Designing a minibinder against a bacterial DUF3830 family protein

The target is a DUF3830 family protein from bacteria: MNLKIELPDFEVTATLELYSERAPRVCQAIYDSLAVPLETRTQHACFDGHEIYCFLPEMAEPPPIENRTMRPRPGEVMFFHAAKNDFAVLDSDRLAPGQGPMFELALIYGEVDLRHLWEEGLHGSLVGRVTTNFAAFAEAAGRTLNEGATPLRISREIAEAPSLRMSDEGQDSEHRA

The starting binder has 70 residues: SRPLLPNTEEIKADIEKLAKENEGKFTVEEQGDRLLVFPTPGKVTPENKEEVKEIMKEIAKKYGVKAFLR

Modelled complex:
């Protein structure tokens, strides 16, 4: 399963290959959540290094943690389920609509240190890697640190069928065994 | 299409005021029906990050919004 990642203001398009064998339920949940292309914005990390992240559409059932790591490498992609109240204490009598669980896709473009998240109980699933155009993607992601949030589009990447020339009607021949 | 919390516009304005008082080291954004608080990448440094985290935790607790300590 592959996803397309676009930073249109930087004219960057990259492919994310999902680790469907290592994190099958998480990868399927991510893929299912993208029935419609996601139009969102980047957020650049401030505390853990070279990471941009975004929020996925709501999932009917949160997947389990699979292929857990604190050490994603440059080009790898993490999934986080920020359960209700994981980052903040909320008064249950004051819960606002939309403050339920959030689902995050985190795109690692350089060095990161996820120990702070792990120690606070936010564990992620290692779900894939950027396989094409990583250098341009990393350069654009890094620029958002100082230039601010930028439009981000994530969609399913379906392999295009080869273009076929349908002039073979005269070439139908049977081969004898 | 209304509110994440009672008085969402007032809550957003309060957080924006706090952000201005803290040199824009965090921001508040409305995303869909949510009001989210993010640290500002170019303004959070190793020297101030623990202070920014604590302020953001206080905002999250006070207003019932998510603060992303990432």
């Amino acid at each position: 399963m592959n996803l397309k990642i676009e930073l249109p203001d930087f004219e960057v398009t990259a492919t994310l290959e999902l680790y469907s064998e290592r994190a099958p339920r998480v990868c399927q949940a991510i893929y299912d959540s993208l029935a419609v292309p996601l139009e969102t914005r980047t957020q650049h990390a401030c505390f853990d290094g070279h990471e941009i992240y975004c929020f996925l559409p709501e999932m009917a059932e949160p997947p389990p943690i699979e292929n857990r790591t604190m050490r994603p490498r440059p080009g790898e992609v993490m999934f986080f389920h920020a359960a209700k109240n994981d980052f903040a204490v909320l008064d249950s009598d004051r819960l606002a609509p939309g403050q339920g669980p959030m689902f995050e896709l985190a795109l690692i473009y350089g060095e990161v240190d996820l120990r702070h998240l792990w120690e606070e109980g936010l564990h992620g699933s290692l779900v894939g890697r950027v396989t094409t155009n990583f250098a341009a993607f990393a350069e654009a992601a890094g620029r958002t640190l100082n230039e601010g949030a930028t439009p981000l589009r994530i969609s399913r990447e379906i392999a295009e069928a080869p273009s076929l020339r349908m002039s073979d009607e005269g070439q139908d021949s049977e081969h004898r065994a | 299409s209304r509110p994440l919390l009672p008085n969402t516009e007032e809550i957003k304005a309060d957080i924006e005021k706090l952000a201005k008082e803290n040199e824009g080291k965090f921001t508040v954004e409305e995303q869909g029906d949510r009001l989210l608080v993010f640290p500002t990448p170019g303004k959070v440094t190793p020297e101030n990050k623990e202070e920014v985290k604590e302020i953001m935790k206080e905002i999250a607790k006070k207003y019932g919004v998510k603060a992303f300590l990432r």

The site combines target strands bearing Y53, F55, M102 and the acidic pair E51 and E104 with loops around C46, F47, A83 and Q99. The binder meets it with three strands, its second helix and nearby loops. Every structure and outcome here comes from computation, and none from experiment. Each mutant is made from, and compared with, the best binder so far, called the incumbent.

What does Q31Y/K66Y do? Q31, in the binder's first strand, rests on target F55. K66, in the third, touches target M102 and hydrogen-bonds with A83 and Q99.

Prediction: binding is improved, and this mutant becomes the incumbent. Y31 keeps F55 and adds a hydrogen bond to target Q43, while Y66 lies against target A83, A88 and M102. The rings may cover more nonpolar surface, though neither can be credited alone.

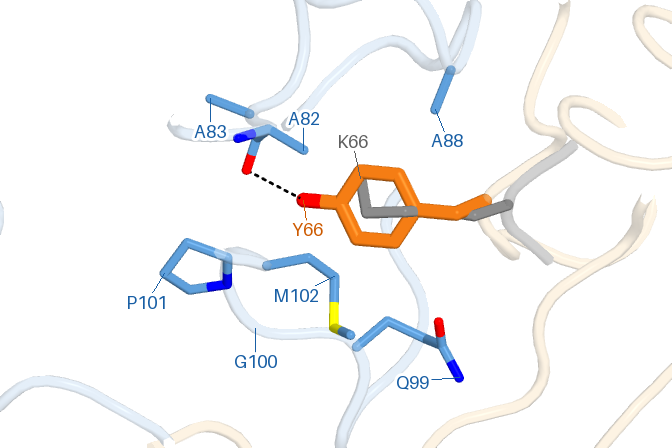
K66Y near target A83, A88 and M102, with the old side chain gray, the new one orange and target residues blue. Here and below, any dashes link polar atoms that lie close in one sampled model; only those that persist from model to model count as bonds in the text.

How about L35F/L69D? Second-strand L35 only grazes target Q99, and L69, in the binder's tail, sits against target V89.

Prediction: the mutant binds worse. F35 stays marginal, while D69 reaches target L117 and W118, bonding to the latter's backbone. Binder E29 loses its bond to target Q43. Placing a carboxylate among nonpolar groups may cost more than the new bond repays.

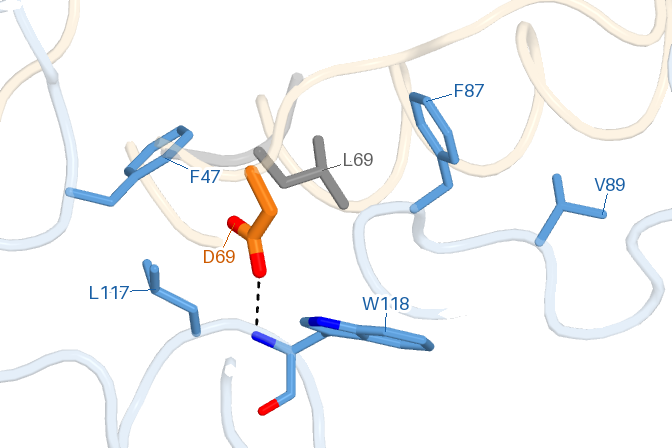
L69D with target V89, L117 and W118.

What follows from L4K/A67V? Loop residue L4 has no lasting contact with the target, and third-strand A67 brushes target F87, A88 and V89.

Prediction: binding is essentially unchanged, so the incumbent stays. K4 finds no partner and V67 just skims V89, which suggests that both lie too far out to contribute much.

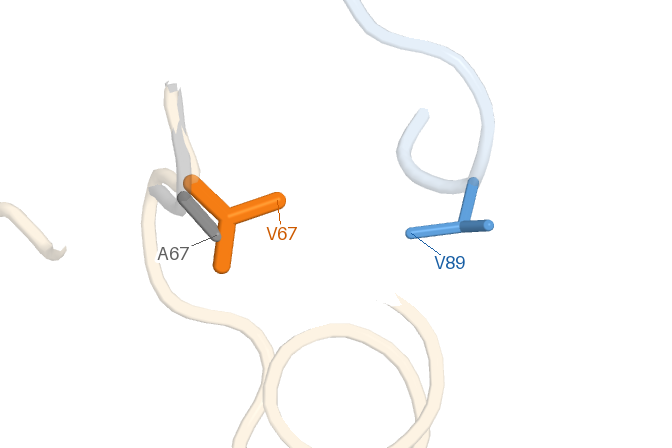
A67V beside target V89.

How does F38Y/K61I fare? F38, in the second strand, nestles against target Q43, Y53 and F55. K61, in the second helix, bonds through its backbone to target R94.

Prediction: the pair is deleterious. Y38 keeps Q43 and bonds to target R41 but leaves both aromatic partners, while I61 touches target L90. The added hydroxyl may draw the ring away from a patch better served by plain phenylalanine.

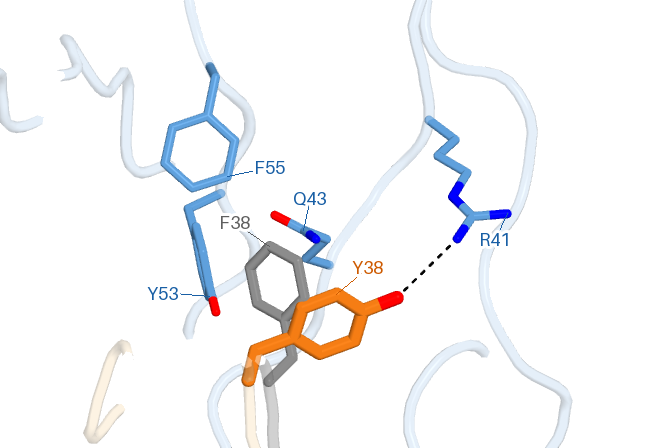
F38Y among target R41, Q43, Y53 and F55.

What would Y31E/F68V do? Binder Y31 engages target Q43 and F55, and third-strand F68 lies on target F55 and A82.

Prediction: binding is reduced. E31 still touches F55 but loses the Q43 bond, and V68 contacts target Y53 and F55. Removing two rings around F55 probably leaves it less well covered.

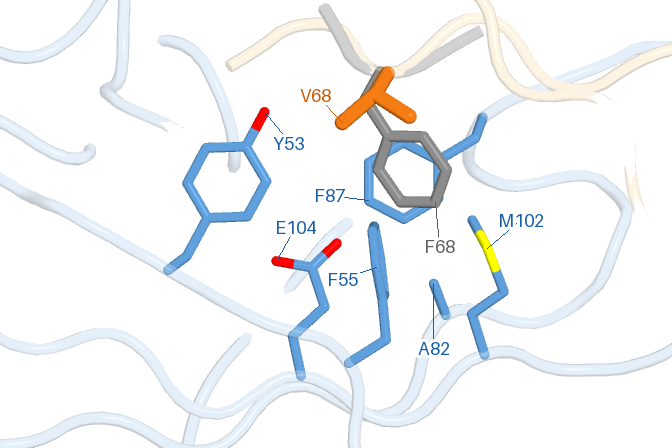
F68V with target Y53, F55 and A82.

And P3L/Y66K? P3 lies in the binder's opening loop without a stable partner, while Y66 covers target A83, A88 and M102.

Prediction: this mutant comes out far behind. It has no reliably modelled placement on the target, so contacts cannot explain the loss, and the blame cannot be assigned to either substitution.

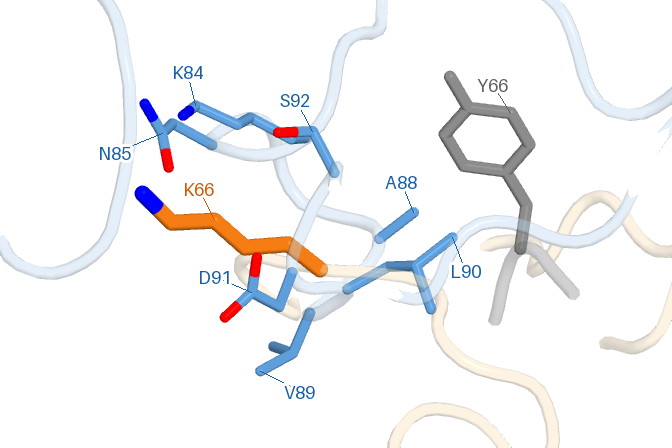
Y66K, with the mutant laid onto the incumbent's pose, near target K84, A88 and L90.

Where does P3Y/R70Y land? P3 is still unengaged. R70, the binder's last residue, forms salt bridges with target E51 and E104, touches Y53, F80 and F87, and pairs backbones with C46.

Prediction: it falls behind the incumbent. Y3 makes no lasting contact, and the binder shifts. Y70 keeps the C46 bond, hydrogen-bonds to E104 and meets target A45, Y53, L117 and L122. It no longer engages E51, and leaving that acid without a partner may be the cost.

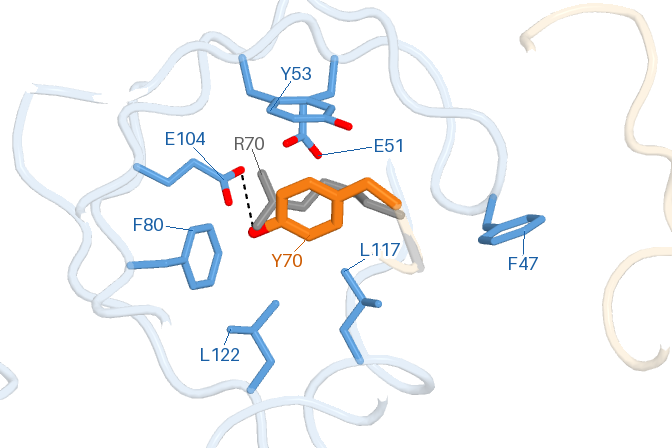
R70Y amid target E51, Y53, E104 and L117.

What should we expect of R34N/K61E? Second-strand R34 lies along target Q99, G100 and M102, bonding to the backbone of G100 and P101. K61 has its backbone bond to target R94.

Prediction: the pair is beneficial, and both substitutions are carried forward. N34 retains those contacts except the P101 bond, and E61 lightly touches target V89, L90 and R94. A short amide may hold the loop with less flexibility to lose, and an acid may suit the neighborhood of R94, but the two effects cannot be separated.

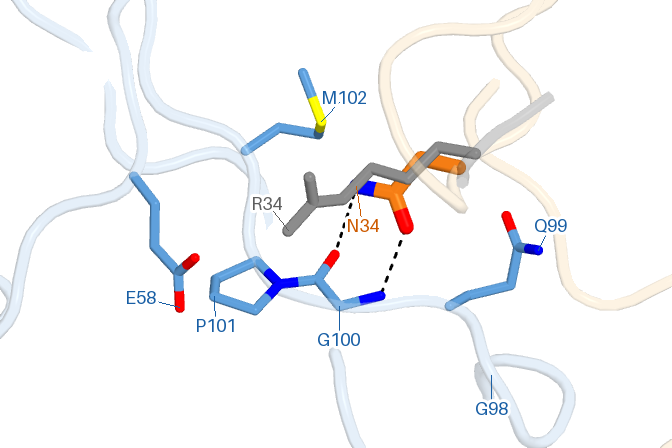
R34N along target Q99, G100, P101 and M102.

How does G64E/Y66W compare? Loop residue G64 pairs backbones with target A96. Y66 now touches target A82, A88, L95, G100 and M102 and bonds to the G100 backbone.

Prediction: the mutant binds worse. E64 keeps the A96 bond and adds contact with L95. W66 keeps the G100 bond but exchanges A88 for target A83. The contacts offer no clear explanation, although the loop may need glycine's flexibility or the larger ring may fit awkwardly.

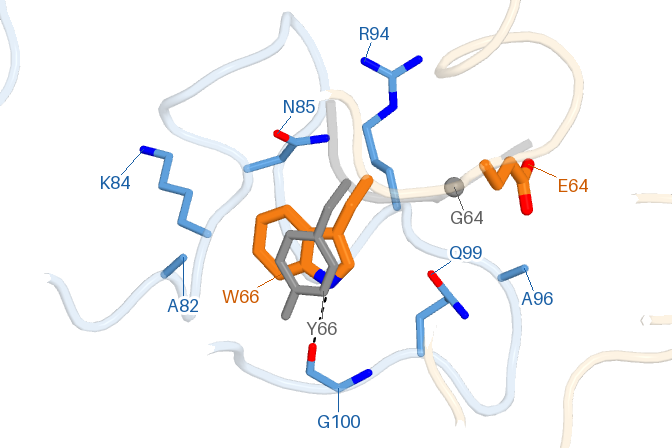
G64E and Y66W with target A82, A96 and G100.

What happens with F38Y/A67L? F38 still sits on target Q43, Y53 and F55, and A67 at the fringe of target F87, A88 and V89.

Prediction: binding is greatly reduced. L67 settles against V89, while Y38 keeps only Q43. Both mutants containing Y38 lose its contacts with Y53 and F55, which points to phenylalanine as the better fit, though neither tests it alone. The bulk of L67 may add to the penalty.

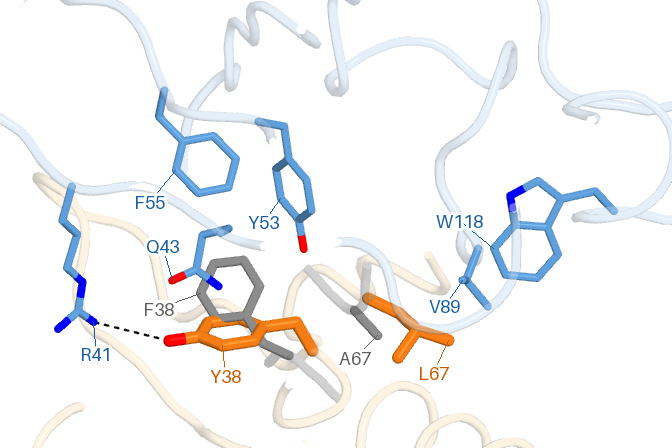
F38Y and A67L with target Q43, Y53, F55 and V89.

What of Y31N/Y66K? Y31 now touches target F55 and M102 and bonds to the backbone of F55 and L56. Y66 retains its place among target A82, A88, L95, G100 and M102.

Prediction: the pair is roughly neutral and is not adopted. N31 touches only M102. K66 keeps the G100 bond and lies along target A82, L95, P101 and M102. Lysine's long carbon chain and polar tip can apparently do much of tyrosine's work here, though opposing effects could also be cancelling.

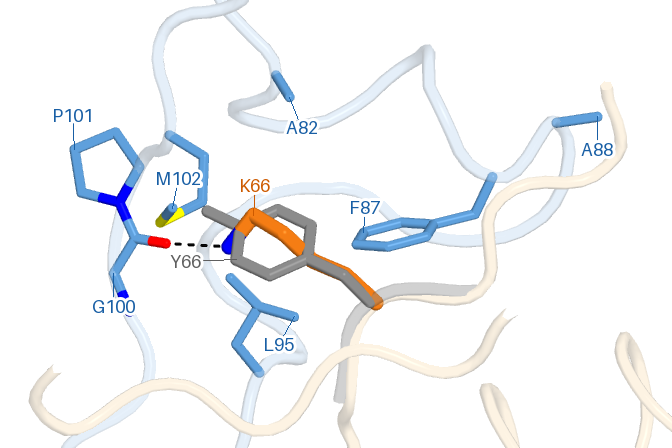
Y66K among target A82, L95, G100 and M102.

Which way does K53D/E61G go? Both positions lie in the second helix, where K53 leans on target F47 and E61 grazes target V89, L90 and R94.

Prediction: the pair is strongly deleterious. D53 loses F47, G61 only brushes target D91, and the binder moves, with its N34 leaving target G100 and M102. Aspartate lacks lysine's nonpolar reach, and both new residues tend to weaken helices, so either could contribute.

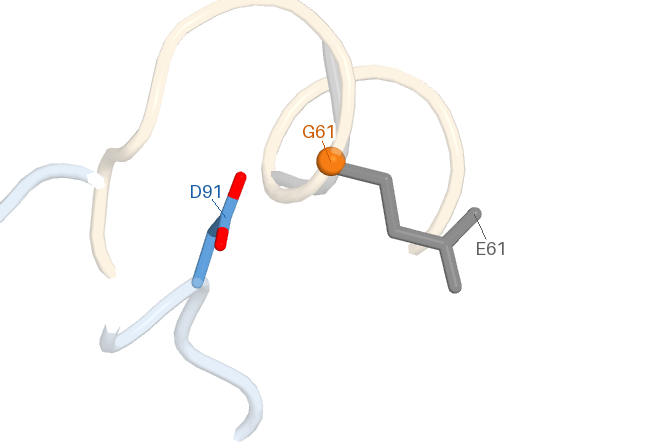
E61G near target D91, with the old binder laid onto the new pose.

What does Y66K/R70N bring? Y66 still lies by target G100 and M102. R70 bridges to target E51 and E104, pairs backbones with C46, and has neighbors including D48, Y53 and L117.

Prediction: this mutant comes out ahead and takes over as incumbent. K66 bonds to the backbone of target A83, K84 and G100. N70 hydrogen-bonds to both acids and pairs backbones with target F47 and D48, while binder K57 gains a salt bridge to target E120. Position 70 thus seems not to require a positive charge. A compact amide may satisfy both acids while letting the tail fit the loop, though the gain belongs to the pair.

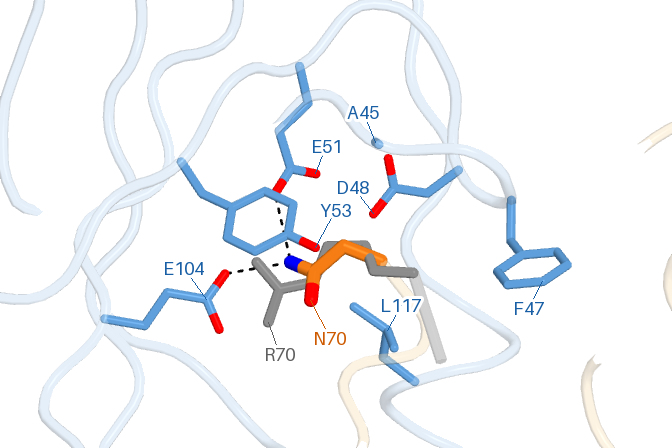
R70N with target F47, D48, E51 and E104.

How would L35P/K57Q behave? L35 now bonds through its backbone to target Q99, and K57, in the second helix, pairs with target E120.

Prediction: binding is reduced. The binder shifts, P35 loses its contact, and Q57 meets target L90 instead of E120. Proline lacks a backbone NH and may distort the strand, while neutral glutamine cannot form the salt bridge.

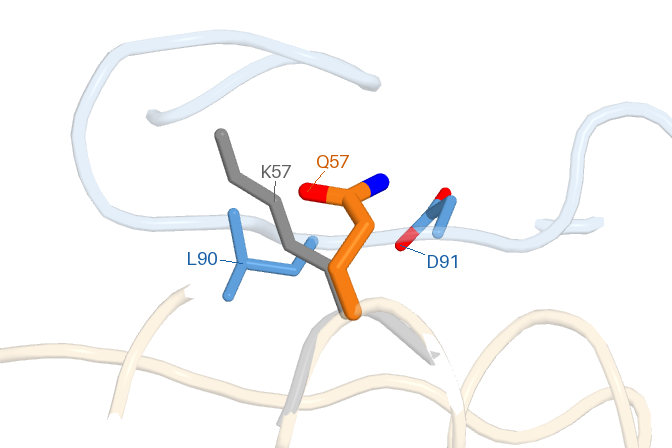
K57Q near target L90 and D91, with the old binder laid onto the new pose.

And L35V/L69F? L35 has that same bond to Q99, while L69 now rests on target F47 and F87 and bonds through its backbone to H116.

Prediction: the mutant comes out behind. V35 preserves the Q99 bond, but F69 keeps only F47. Binder K53 loses F47, and K57 its salt bridge. The rigid ring may be crowding its neighbors around F47.

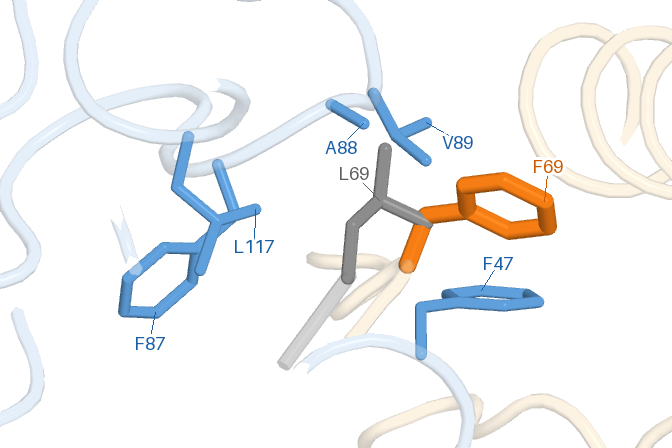
L69F beside target F47 and F87.

What is the effect of L35M/N70A? L35 offers its backbone to target Q99, and N70 bonds with target F47, D48, E51 and E104.

Prediction: this mutant binds far worse. M35 keeps its bond, but the binder shifts, and A70 has only a backbone bond to target C46 and contact with Y53. A methyl group can satisfy neither acid, the likeliest reason and one consistent with the Y70 mutant.

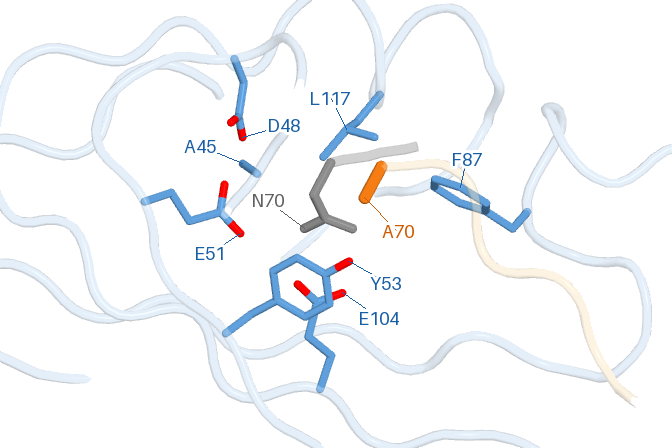
N70A with target D48, E51, Y53 and E104.

How does Y31E/A67L turn out? Y31 bonds to target Q43 and lies on F55, while A67 skims target F87.

Prediction: binding is sharply reduced. E31 gives up both partners for target M102, and L67 makes only glancing contacts. Each substitution has now appeared in two losing pairs, so a charge beside nonpolar surface and extra bulk at 67 are both plausible causes.

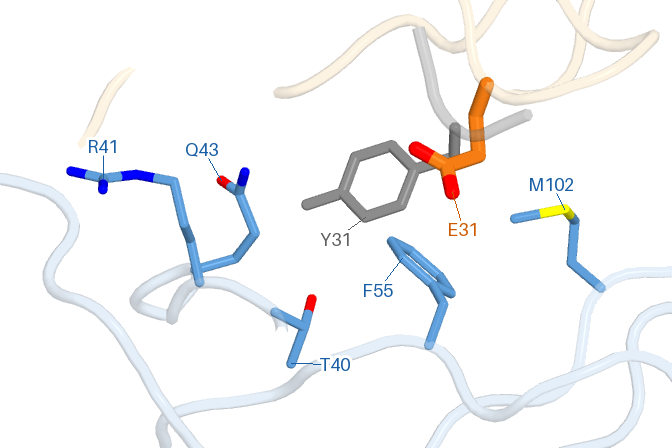
Y31E near target Q43, F55 and M102.

The best design overall is the incumbent produced by Y66K/R70N: SRPLLPNTEEIKADIEKLAKENEGKFTVEEYGDNLLVFPTPGKVTPENKEEVKEIMKEIAEKYGVKAFLN

It differs from the start by Q31Y/R34N/K61E/R70N, with position 66 back at lysine. It is predicted to bind far better than the starting binder, through a confidently modelled interface.

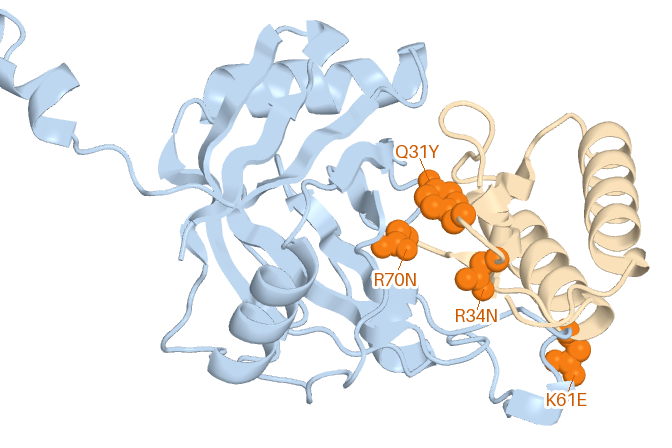
The final complex, with the target pale blue, the binder pale orange and side chains that differ from the start as orange spheres.

What, then, does this target want? The predictions favor nonpolar cover for target Y53, F55 and M102, supplied by binder L36, F38 and F68, with Y31 adding a ring and a hydrogen bond. Around target C46 and F47 they favor binder P39, P41, V44 and L69 and the long chains of K49 and K53. Polar groups complete the fit: N70 for the two target acids, N34 and either lysine or tyrosine at 66 for the target's loop backbone, and K57 and E61 opposite target E120 and R94.

Because substitutions come in pairs, the cautions are inferences. The predictions lean against tyrosine at 38, glutamate at 31, leucine at 67, aspartate or phenylalanine at 69, residues that weaken the second strand or second helix, and a side chain at 70 that fails to engage both target acids.